Engineer: The target is an SCP2 domain-containing protein from Bacteria, with this sequence: MGEVKVRGEDLNGLGWTIKSLIDRNMENPKVWDSIKKIRGSLVVRETGANIAATVFFDKGAIEIQDGAVKKRSAYVAAGFDELAELTSGQVGPIRALLTGKIKAGGNLLKLLKMAKAVIDREEE
The binder is a 92-residue minibinder, and it starts as: DDEKIIENLYNNPSSVFKYYPKKKKEKITKEEIKKLIKALAEFLSKYSKKAEKIIDKLKENLEEIINSKKENTYLLVLFEISKAISQFKKEN

A model of the two together, with the target as the first chain:
Amino acid sequence: MGEVKVRGEDLNGLGWTIKSLIDRNMENPKVWDSIKKIRGSLVVRETGANIAATVFFDKGAIEIQDGAVKKRSAYVAAGFDELAELTSGQVGPIRALLTGKIKAGGNLLKLLKMAKAVIDREEE
Amino acid sequence: DDEKIIENLYNNPSSVFKYYPKKKKEKITKEEIKKLIKALAEFLSKYSKKAEKIIDKLKENLEEIINSKKENTYLLVLFEISKAISQFKKEN
């Protein structure tokens, strides 16, 4: 089992938090099996601090970069409370989108697949 | 000052995300965690005695973090504290 690799020299606190969540979730074989089928890129933005990080999925090789990139498969933007609810599994990503709790765009099918990597699964 | 750290997280939880960990590996000791938890408990008790469950769950999560080999445990602890505060605000 690997870990998310950091691209570049710096990564903001949002990026480190996302890396920690993915690294923890990959310890679950079901999550790892799902993740290794994914190729795509996800920009995550926290709107309270206006801070972003970008996660790159390449069939089991996962990297993370400081900031947002323009050429990405999908993005999600939300405030602190909404991201905390999503990552803890309190709210599903589909419901969060339908209720307007988060803003998302790009390839929504890839978004849902990539989001499984960030959602806390220790309670499944 | 731990009380000021807790107050900042209460008023501005997103601030943890602007932090750039120096050297990419900043760790926190058990003693530092105990002081932060004590400050959090004292801060939240001003608002409600219903903080005990949230503090107890937080302690469990933080023990897992400190016993792991994960990077930037200080940042992760601050993030967990911010999440506990968010849950407290929803319940109170």
Where do the two meet?

Analyst: Binder helices 2 and 5, with the loops beside them, cover a mostly nonpolar patch on the target: Leu14, Trp16, Thr17, Ile51, Phe80 and Ala84. Acidic residues surround it: Asp10, Glu46, Asp66, Asp81 and Glu85. Binder Phe17 sits at the centre of helix 2's contacts, and binder Leu75 and Phe79 anchor helix 5. The structures are computed, and so is every change in binding described here; none of it is measured.

Engineer: Round 1 makes A51F/S82F, in helices 4 and 5. Do these changes tend to improve or spoil binding?

Analyst: They are predicted to spoil it, so the parent sequence stays as it is. Residue 51 has no steady target contact before or after. Ser82 rests on target Phe80; Phe82 adds Asp81 and Ala84, but the binder shifts, and Tyr19 loses its backbone hydrogen bond with Gly13. Perhaps the bulkier ring costs more than it adds, though the two changes aren't separated.

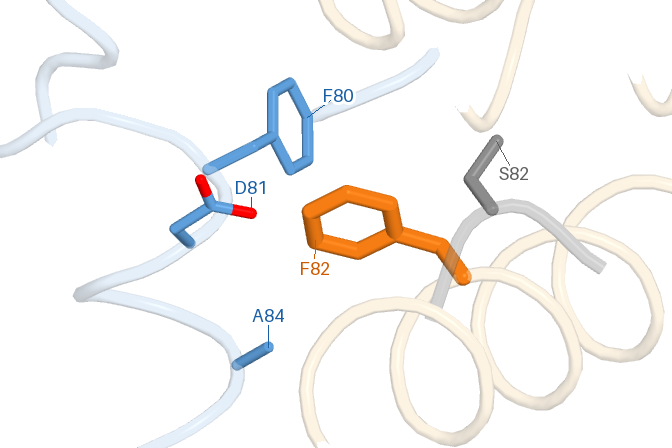
Binder S82F in close-up, old side chain gray and new one orange, with target Phe80, Asp81 and Ala84 in blue. The close-ups each come from a single predicted structure, whose polar contacts are dashed; the text follows the consensus of the predictions, so the two can differ.

Engineer: Round 2 is E71R/K83V, in a loop and in helix 5. Might this variant be expected to bind more poorly?

Analyst: No; better binding is predicted, and both changes enter the parent sequence. Arg71 stays against target Trp16, as Glu71 was, and Val83 stays against Ala84, as Lys83 was. Nearby, binder Lys70 gains a hydrogen bond to Ser20. A nonpolar side chain plausibly suits Ala84 better than a charged one, but the round can't say which change matters more.

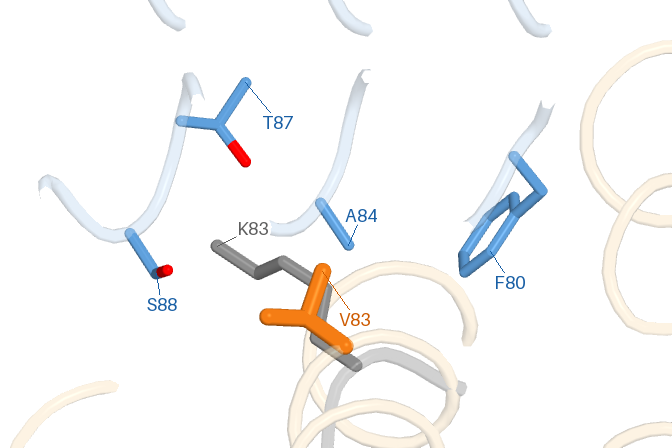
Binder K83V beside target Phe80, Ala84, Thr87 and Ser88.

Engineer: Round 3 is F17W/E64D/N72K, in helices 2, 4 and 5. Favourable or unfavourable?

Analyst: Unfavourable, by prediction; the parent sequence is kept. Trp17 holds Phe17's side-chain contacts with Leu14, Glu46, Ile51 and Phe80, and even adds a hydrogen bond to Glu46. However, the backbone hydrogen bond from residue 17 to Gly13 goes, the binder shifts, and Lys72 leaves Trp16, which Asn72 had touched. Residue 64 matters little to the contacts. The larger ring may be hard to seat without moving the helix.

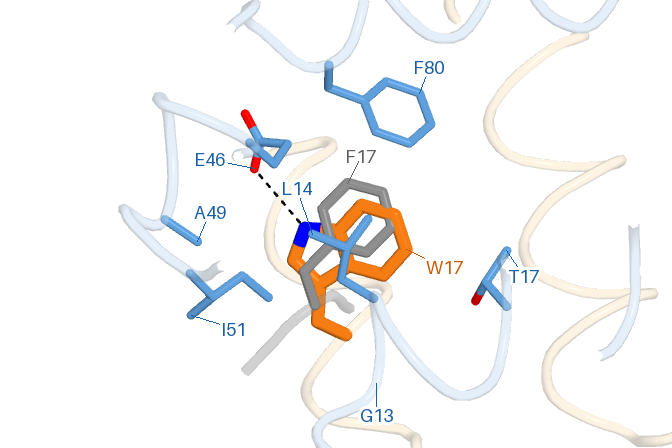
Binder F17W among target Gly13, Leu14, Thr17, Glu46, Ala49, Ile51 and Phe80.

Engineer: Round 4 is S14E/S82P, in helices 2 and 5. Does the variant gain or lose affinity compared with the parent sequence?

Analyst: It is predicted to lose a great deal, and the parent sequence stands. In the parent, Ser14 hydrogen-bonds to target Glu46 and lies against Gly48 and Ala49, while Ser82 touches Phe80. The variant yields no trustworthy complex, so its own contacts can't be read. Glu14 would put a negative charge near Glu46, a likely problem, but Pro82 could be equally to blame.

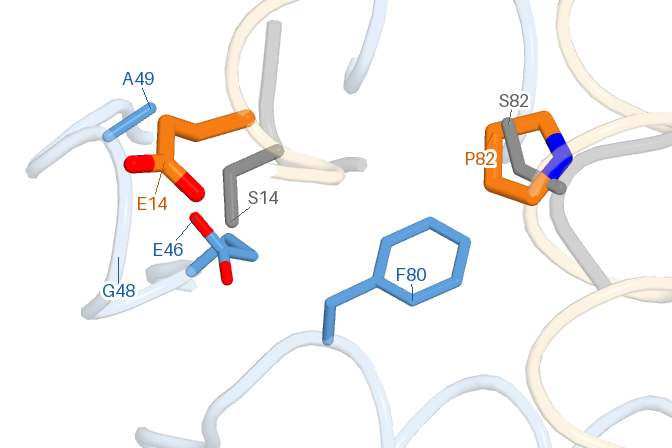
Binder S14E/S82P laid onto the earlier pose, with target Glu46, Gly48, Ala49 and Phe80.

Engineer: Round 5 is R71Q/S82N, in the loop and helix 5. Improve or spoil?

Analyst: Spoil, according to the prediction; nothing carries forward. Gln71 makes only marginal contact with target Trp16 and Ser20, where Arg71 lay firmly on Trp16. Asn82 still touches Phe80, but Lys70 loses its hydrogen bond to Ser20. A new salt bridge from binder Glu80 to Arg24 doesn't rescue the result. Gln is shorter than Arg, which may explain the weaker hold on Trp16.

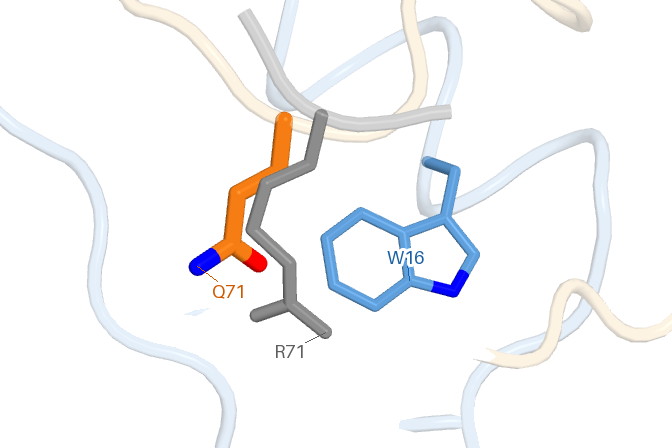
Binder R71Q beside target Trp16.

Engineer: Round 6 is P13G/Y20F/S82T, at helix 2, the loop after it, and helix 5. Should we expect poorer binding?

Analyst: Yes, much poorer binding is predicted, and the parent sequence is unchanged. There, Pro13 and Ser82 touch target Phe80, while Tyr20 lies against Asp10, Leu11, Asn12 and Asp66 and hydrogen-bonds to Asp66. No reliable complex emerges for the variant. Phe20 lacks the hydroxyl needed for that hydrogen bond, which may contribute, but three changes came together.

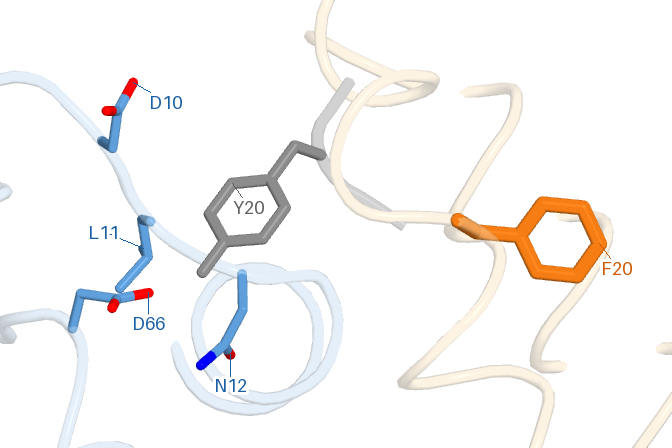
Binder Y20F laid onto the earlier pose, with target Asp10, Leu11, Asn12 and Asp66.

Engineer: Round 7 is F17Y/K18Q/Y20V, in helix 2 and the following loop. Favourable or not?

Analyst: Unfavourable, the model predicts, so the parent sequence remains. Tyr17 keeps Phe17's side-chain neighbours, but the backbone hydrogen bonds of residues 17 and 19 with target Gly13 both disappear. Gln18 loses Ala49. Val20 gives up Asp10, Leu11, Asn12 and Asp66 for Trp16. Val has no polar group to offer Asp66, a plausible part of the loss.

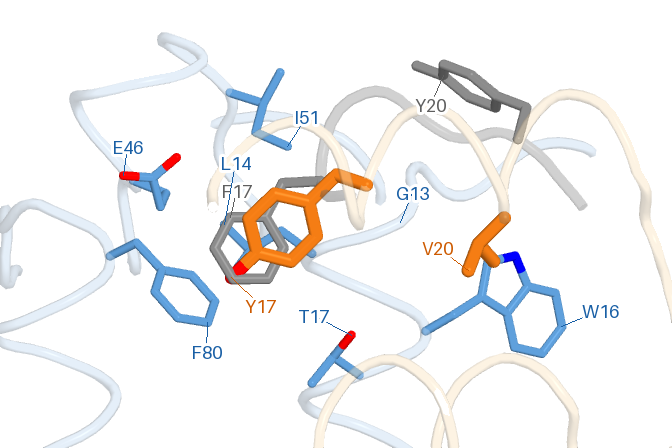
Binder F17Y/Y20V near target Gly13, Leu14, Trp16, Thr17, Glu46, Ile51 and Phe80.

Engineer: Round 8 is K18L/L75Q/F79R, one change in helix 2 and two in helix 5. Is affinity gained or lost?

Analyst: Lost, and by a large predicted margin; the parent sequence stays. Leu18 keeps Ala49 and adds Ile51. Gln75 keeps Trp16 but drops Gly13. Arg79 abandons target Thr17 and Phe80 for a hydrogen bond to Thr87, and Lys90's salt bridge with Glu85 is lost too. Replacing an aromatic ring with a charged chain beside Phe80 is a likely contributor.

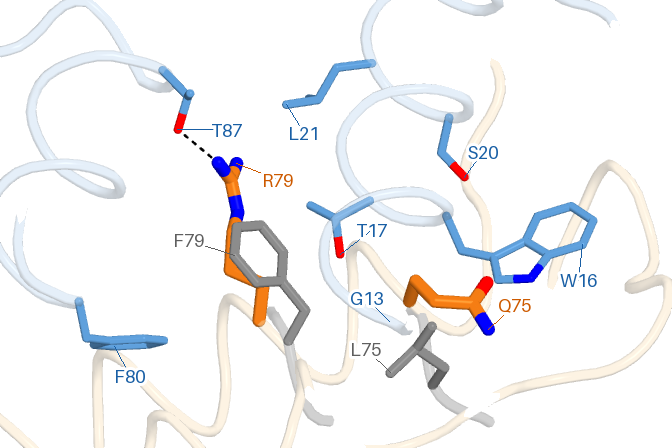
Binder L75Q/F79R with target Gly13, Trp16, Thr17, Ser20, Leu21, Phe80 and Thr87.

Engineer: Round 9 is E64Q/V83I, in helices 4 and 5. Does it tend to help or hurt?

Analyst: It is predicted to hurt, so neither change is kept. Ile83 still touches Ala84, just as Val83 did, and residue 64 loses only a marginal contact with target Arg24. Lys70's hydrogen bond to Ser20 goes, while Arg71 gains a salt bridge with Glu3. These contacts don't clearly explain the result.

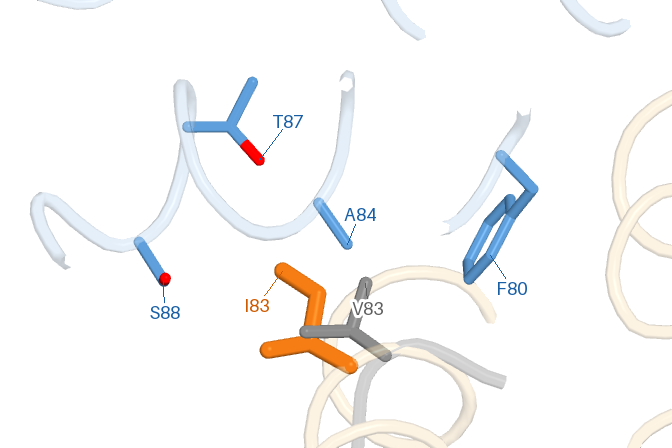
Binder V83I beside target Phe80, Ala84, Thr87 and Ser88.

Engineer: Round 10 is F17Y/Y19F/Y20Q, running from helix 2 into the loop. Might it bind more poorly?

Analyst: Yes, far more poorly, by prediction; the parent sequence holds. Tyr17 keeps all of Phe17's contacts here, including the backbone hydrogen bond. The losses lie further on: residue 19 loses its backbone hydrogen bond with Gly13, and Gln20 keeps Asn12 and bonds to the backbone of Leu11 but leaves Asp10 and Asp66. Gln lacks Tyr's broad aromatic face, which may matter.

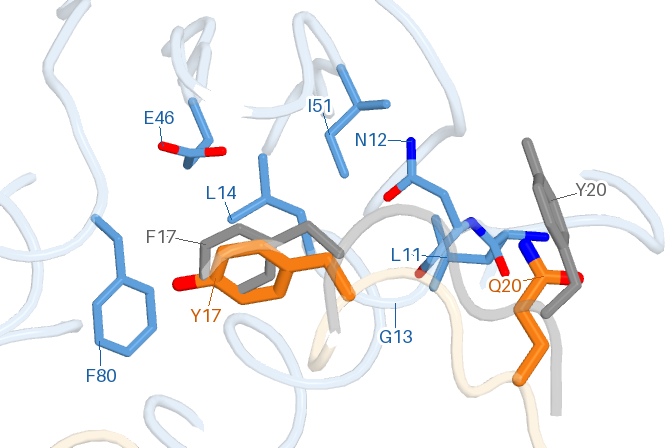
Binder F17Y/Y20Q with target Leu11, Asn12, Gly13, Leu14, Glu46, Ile51 and Phe80.

Engineer: Round 11 is F17R/S86K, in helices 2 and 5. Favourable or unfavourable?

Analyst: Strongly unfavourable, on the prediction, and the parent sequence is retained. The binder settles in a different place. Arg17 touches only target Gly48, having lost Leu14, Ile51 and Phe80, and Lys86 lies against Glu85 instead of hydrogen-bonding to Asp81 as Ser86 does. A charged side chain is a poor match for that nonpolar pocket, probably a factor.

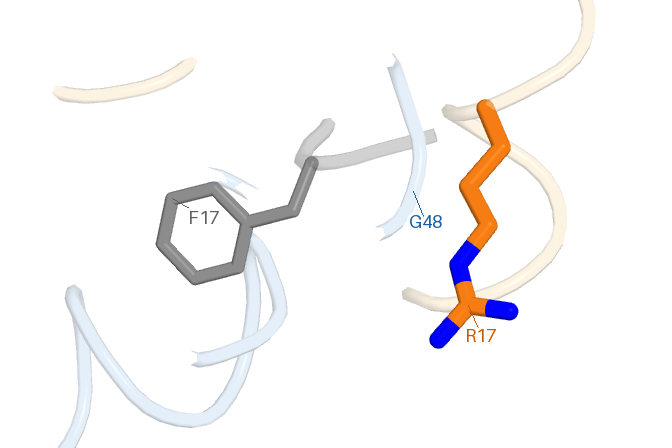
Binder F17R, the old binder laid onto the new pose, with target Gly48.

Engineer: Round 12 is P13I/K18L/F79N, two changes in helix 2 and one in helix 5. Gain or loss of affinity?

Analyst: A large loss is predicted, with no change to the parent sequence. In it, Pro13 touches target Phe80, Lys18 touches Ala49, and Phe79 lies on Thr17 and Phe80. The variant gives no dependable complex to compare. Asn79 would offer a small polar group where an aromatic ring had been, a possible cause among three.

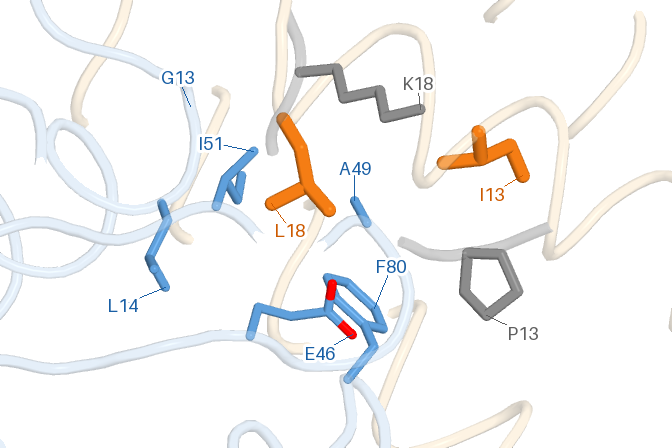
Binder P13I/K18L with target Gly13, Leu14, Glu46, Ala49, Ile51 and Phe80.

Engineer: Round 13 is F79D/S86N, both in helix 5. Improve or spoil?

Analyst: Spoil it badly, the prediction says; the parent sequence continues. Phe79 there covers Thr17 and Phe80, and Ser86 hydrogen-bonds to target Asp81. Again, the variant's complex is too uncertain to read. A negative charge at 79 would suit nonpolar Phe80 poorly, though S86N may share the blame.

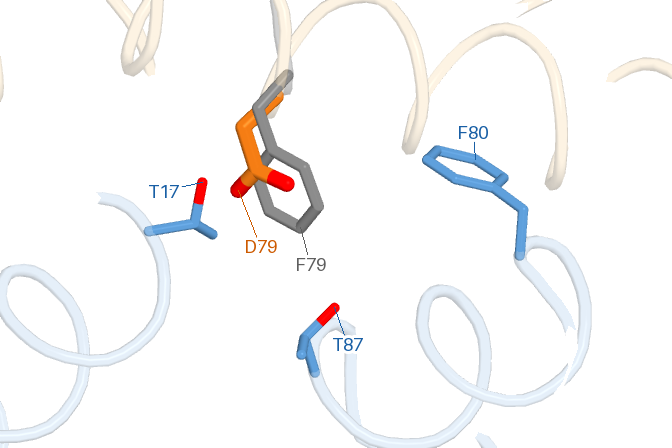
Binder F79D laid onto the earlier pose, with target Thr17, Phe80 and Thr87.

Engineer: Round 14 is N72E/V83L, also in helix 5. Is poorer binding expected?

Analyst: No; the variant is predicted to bind better, and both changes join the parent sequence. Glu72 stays on Trp16, as Asn72 was. Leu83 keeps Ala84 and also reaches target Phe80, which neither Val83 nor Ile83 did. That extra nonpolar contact may outweigh the loss of Lys70's hydrogen bond to Ser20, but N72E isn't tested apart.

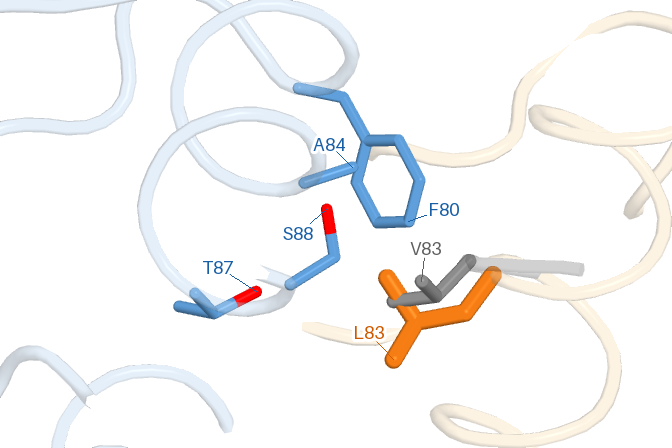
Binder V83L beside target Phe80, Ala84, Thr87 and Ser88.

Engineer: Round 15 is K70I/S82A, in the loop before helix 5 and in the helix itself. Favourable?

Analyst: Unfavourable, as predicted, and the parent sequence stays put. Ile70 moves against target Arg24, where Lys70 had no steady contact, while Ala82 still touches Phe80. Elsewhere, Tyr20 loses its packing on Asp10 and Asp66, and Arg71 leaves Trp16. A nonpolar chain gains little beside a charged Arg, which may be part of it.

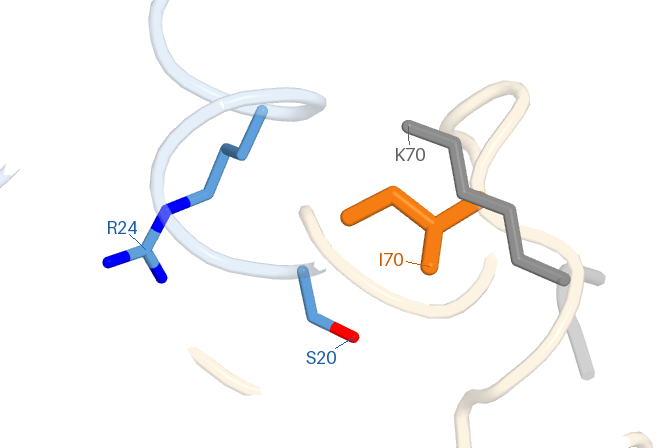
Binder K70I, the old binder laid onto the new pose, with target Ser20 and Arg24.

Engineer: Round 16 is L75Y/S86Y, both in helix 5. Does affinity rise or fall?

Analyst: It falls, by prediction, so both changes are dropped. Tyr75 keeps Trp16 but loses Gly13. Tyr86 swaps Ser86's hydrogen bond to Asp81 for one to Glu85, and spreads over Asp81, Ala84 and Glu85. Meanwhile Tyr19 loses its backbone hydrogen bond with target Gly13, and Lys18 leaves Ile51. The bulk of Tyr86 may disturb the fit, but L75Y could contribute.

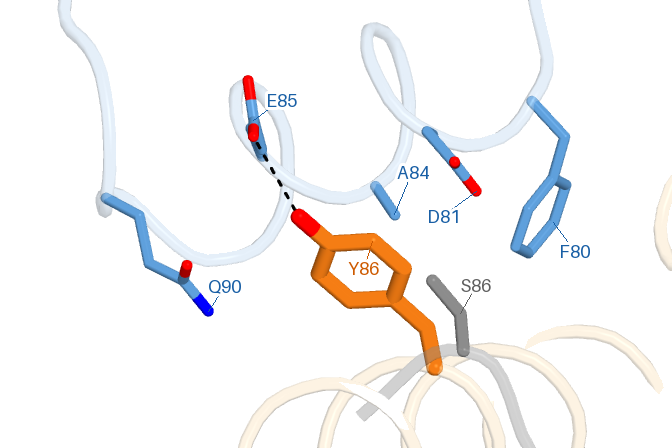
Binder S86Y with target Phe80, Asp81, Ala84, Glu85 and Gln90.

Engineer: Round 17 is L75Y/F79Y/Q87E, all in helix 5. Improve or spoil?

Analyst: Improve, according to the prediction, and all three changes are adopted. Tyr75 now hydrogen-bonds to Thr17 and to the backbone of Gly13, and packs against Gly13, Trp16 and Thr17. Tyr79 keeps Phe79's contacts with Thr17 and Phe80. Glu87 loses Gln87's hydrogen bond to target Gln90. Tyr75's mix of ring and hydroxyl plausibly suits this spot, though the gain belongs to the set.

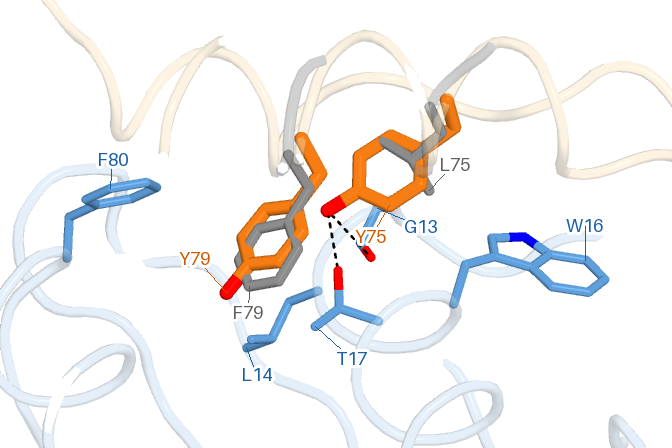
Binder L75Y/F79Y with target Gly13, Leu14, Trp16, Thr17 and Phe80.

Engineer: Which sequence is best overall, and what does it carry?

Analyst: The one from round 17, predicted to bind far better than the start. It carries E71R, N72E, L75Y, F79Y, K83L and Q87E: DDEKIIENLYNNPSSVFKYYPKKKKEKITKEEIKKLIKALAEFLSKYSKKAEKIIDKLKENLEEIINSKKRETYYLVLYEISLAISEFKKEN

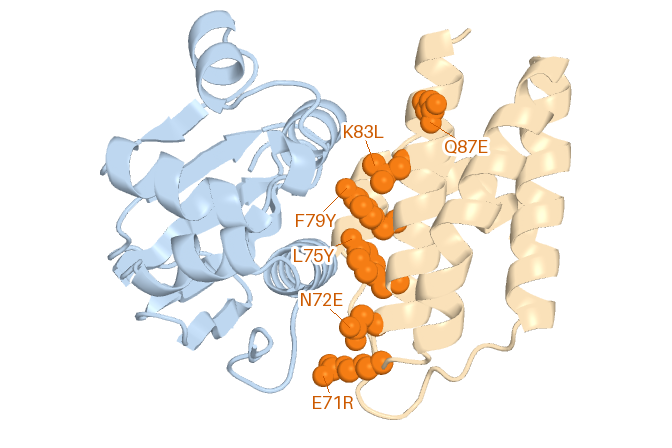
The whole final complex, target pale blue and binder pale orange, with side chains that differ from the start as orange spheres.

Engineer: So what does this target want from a binder?

Analyst: The predictions favor an aromatic, nonpolar centre with a few well-placed polar contacts. At 17, Phe is the safest choice: Trp, Tyr and Arg all appear only in losing rounds. At 79, keep an aromatic ring over Thr17 and Phe80; Arg, Asn and Asp all come with large losses. At 83, Leu reaches Phe80 and Ala84. Tyr at 75 can serve Gly13, Trp16 and Thr17, but it appears in one losing round and one winning one, so its partners matter.

Around that centre, keep Tyr20 for Asp66 and the nearby loop, Arg71 for Trp16, and small Ser at 14 and 86 for Glu46 and Asp81. Ser82 is best left alone too, since five replacements all sit in losing rounds. Lys90 pairs with Glu85, though no round changes it directly. Avoid charge at 17 or 79, a negative group near Glu46, and bulk that shifts the binder. Most of these changes were tested in combination, so treat each lesson as a lead, not a proof.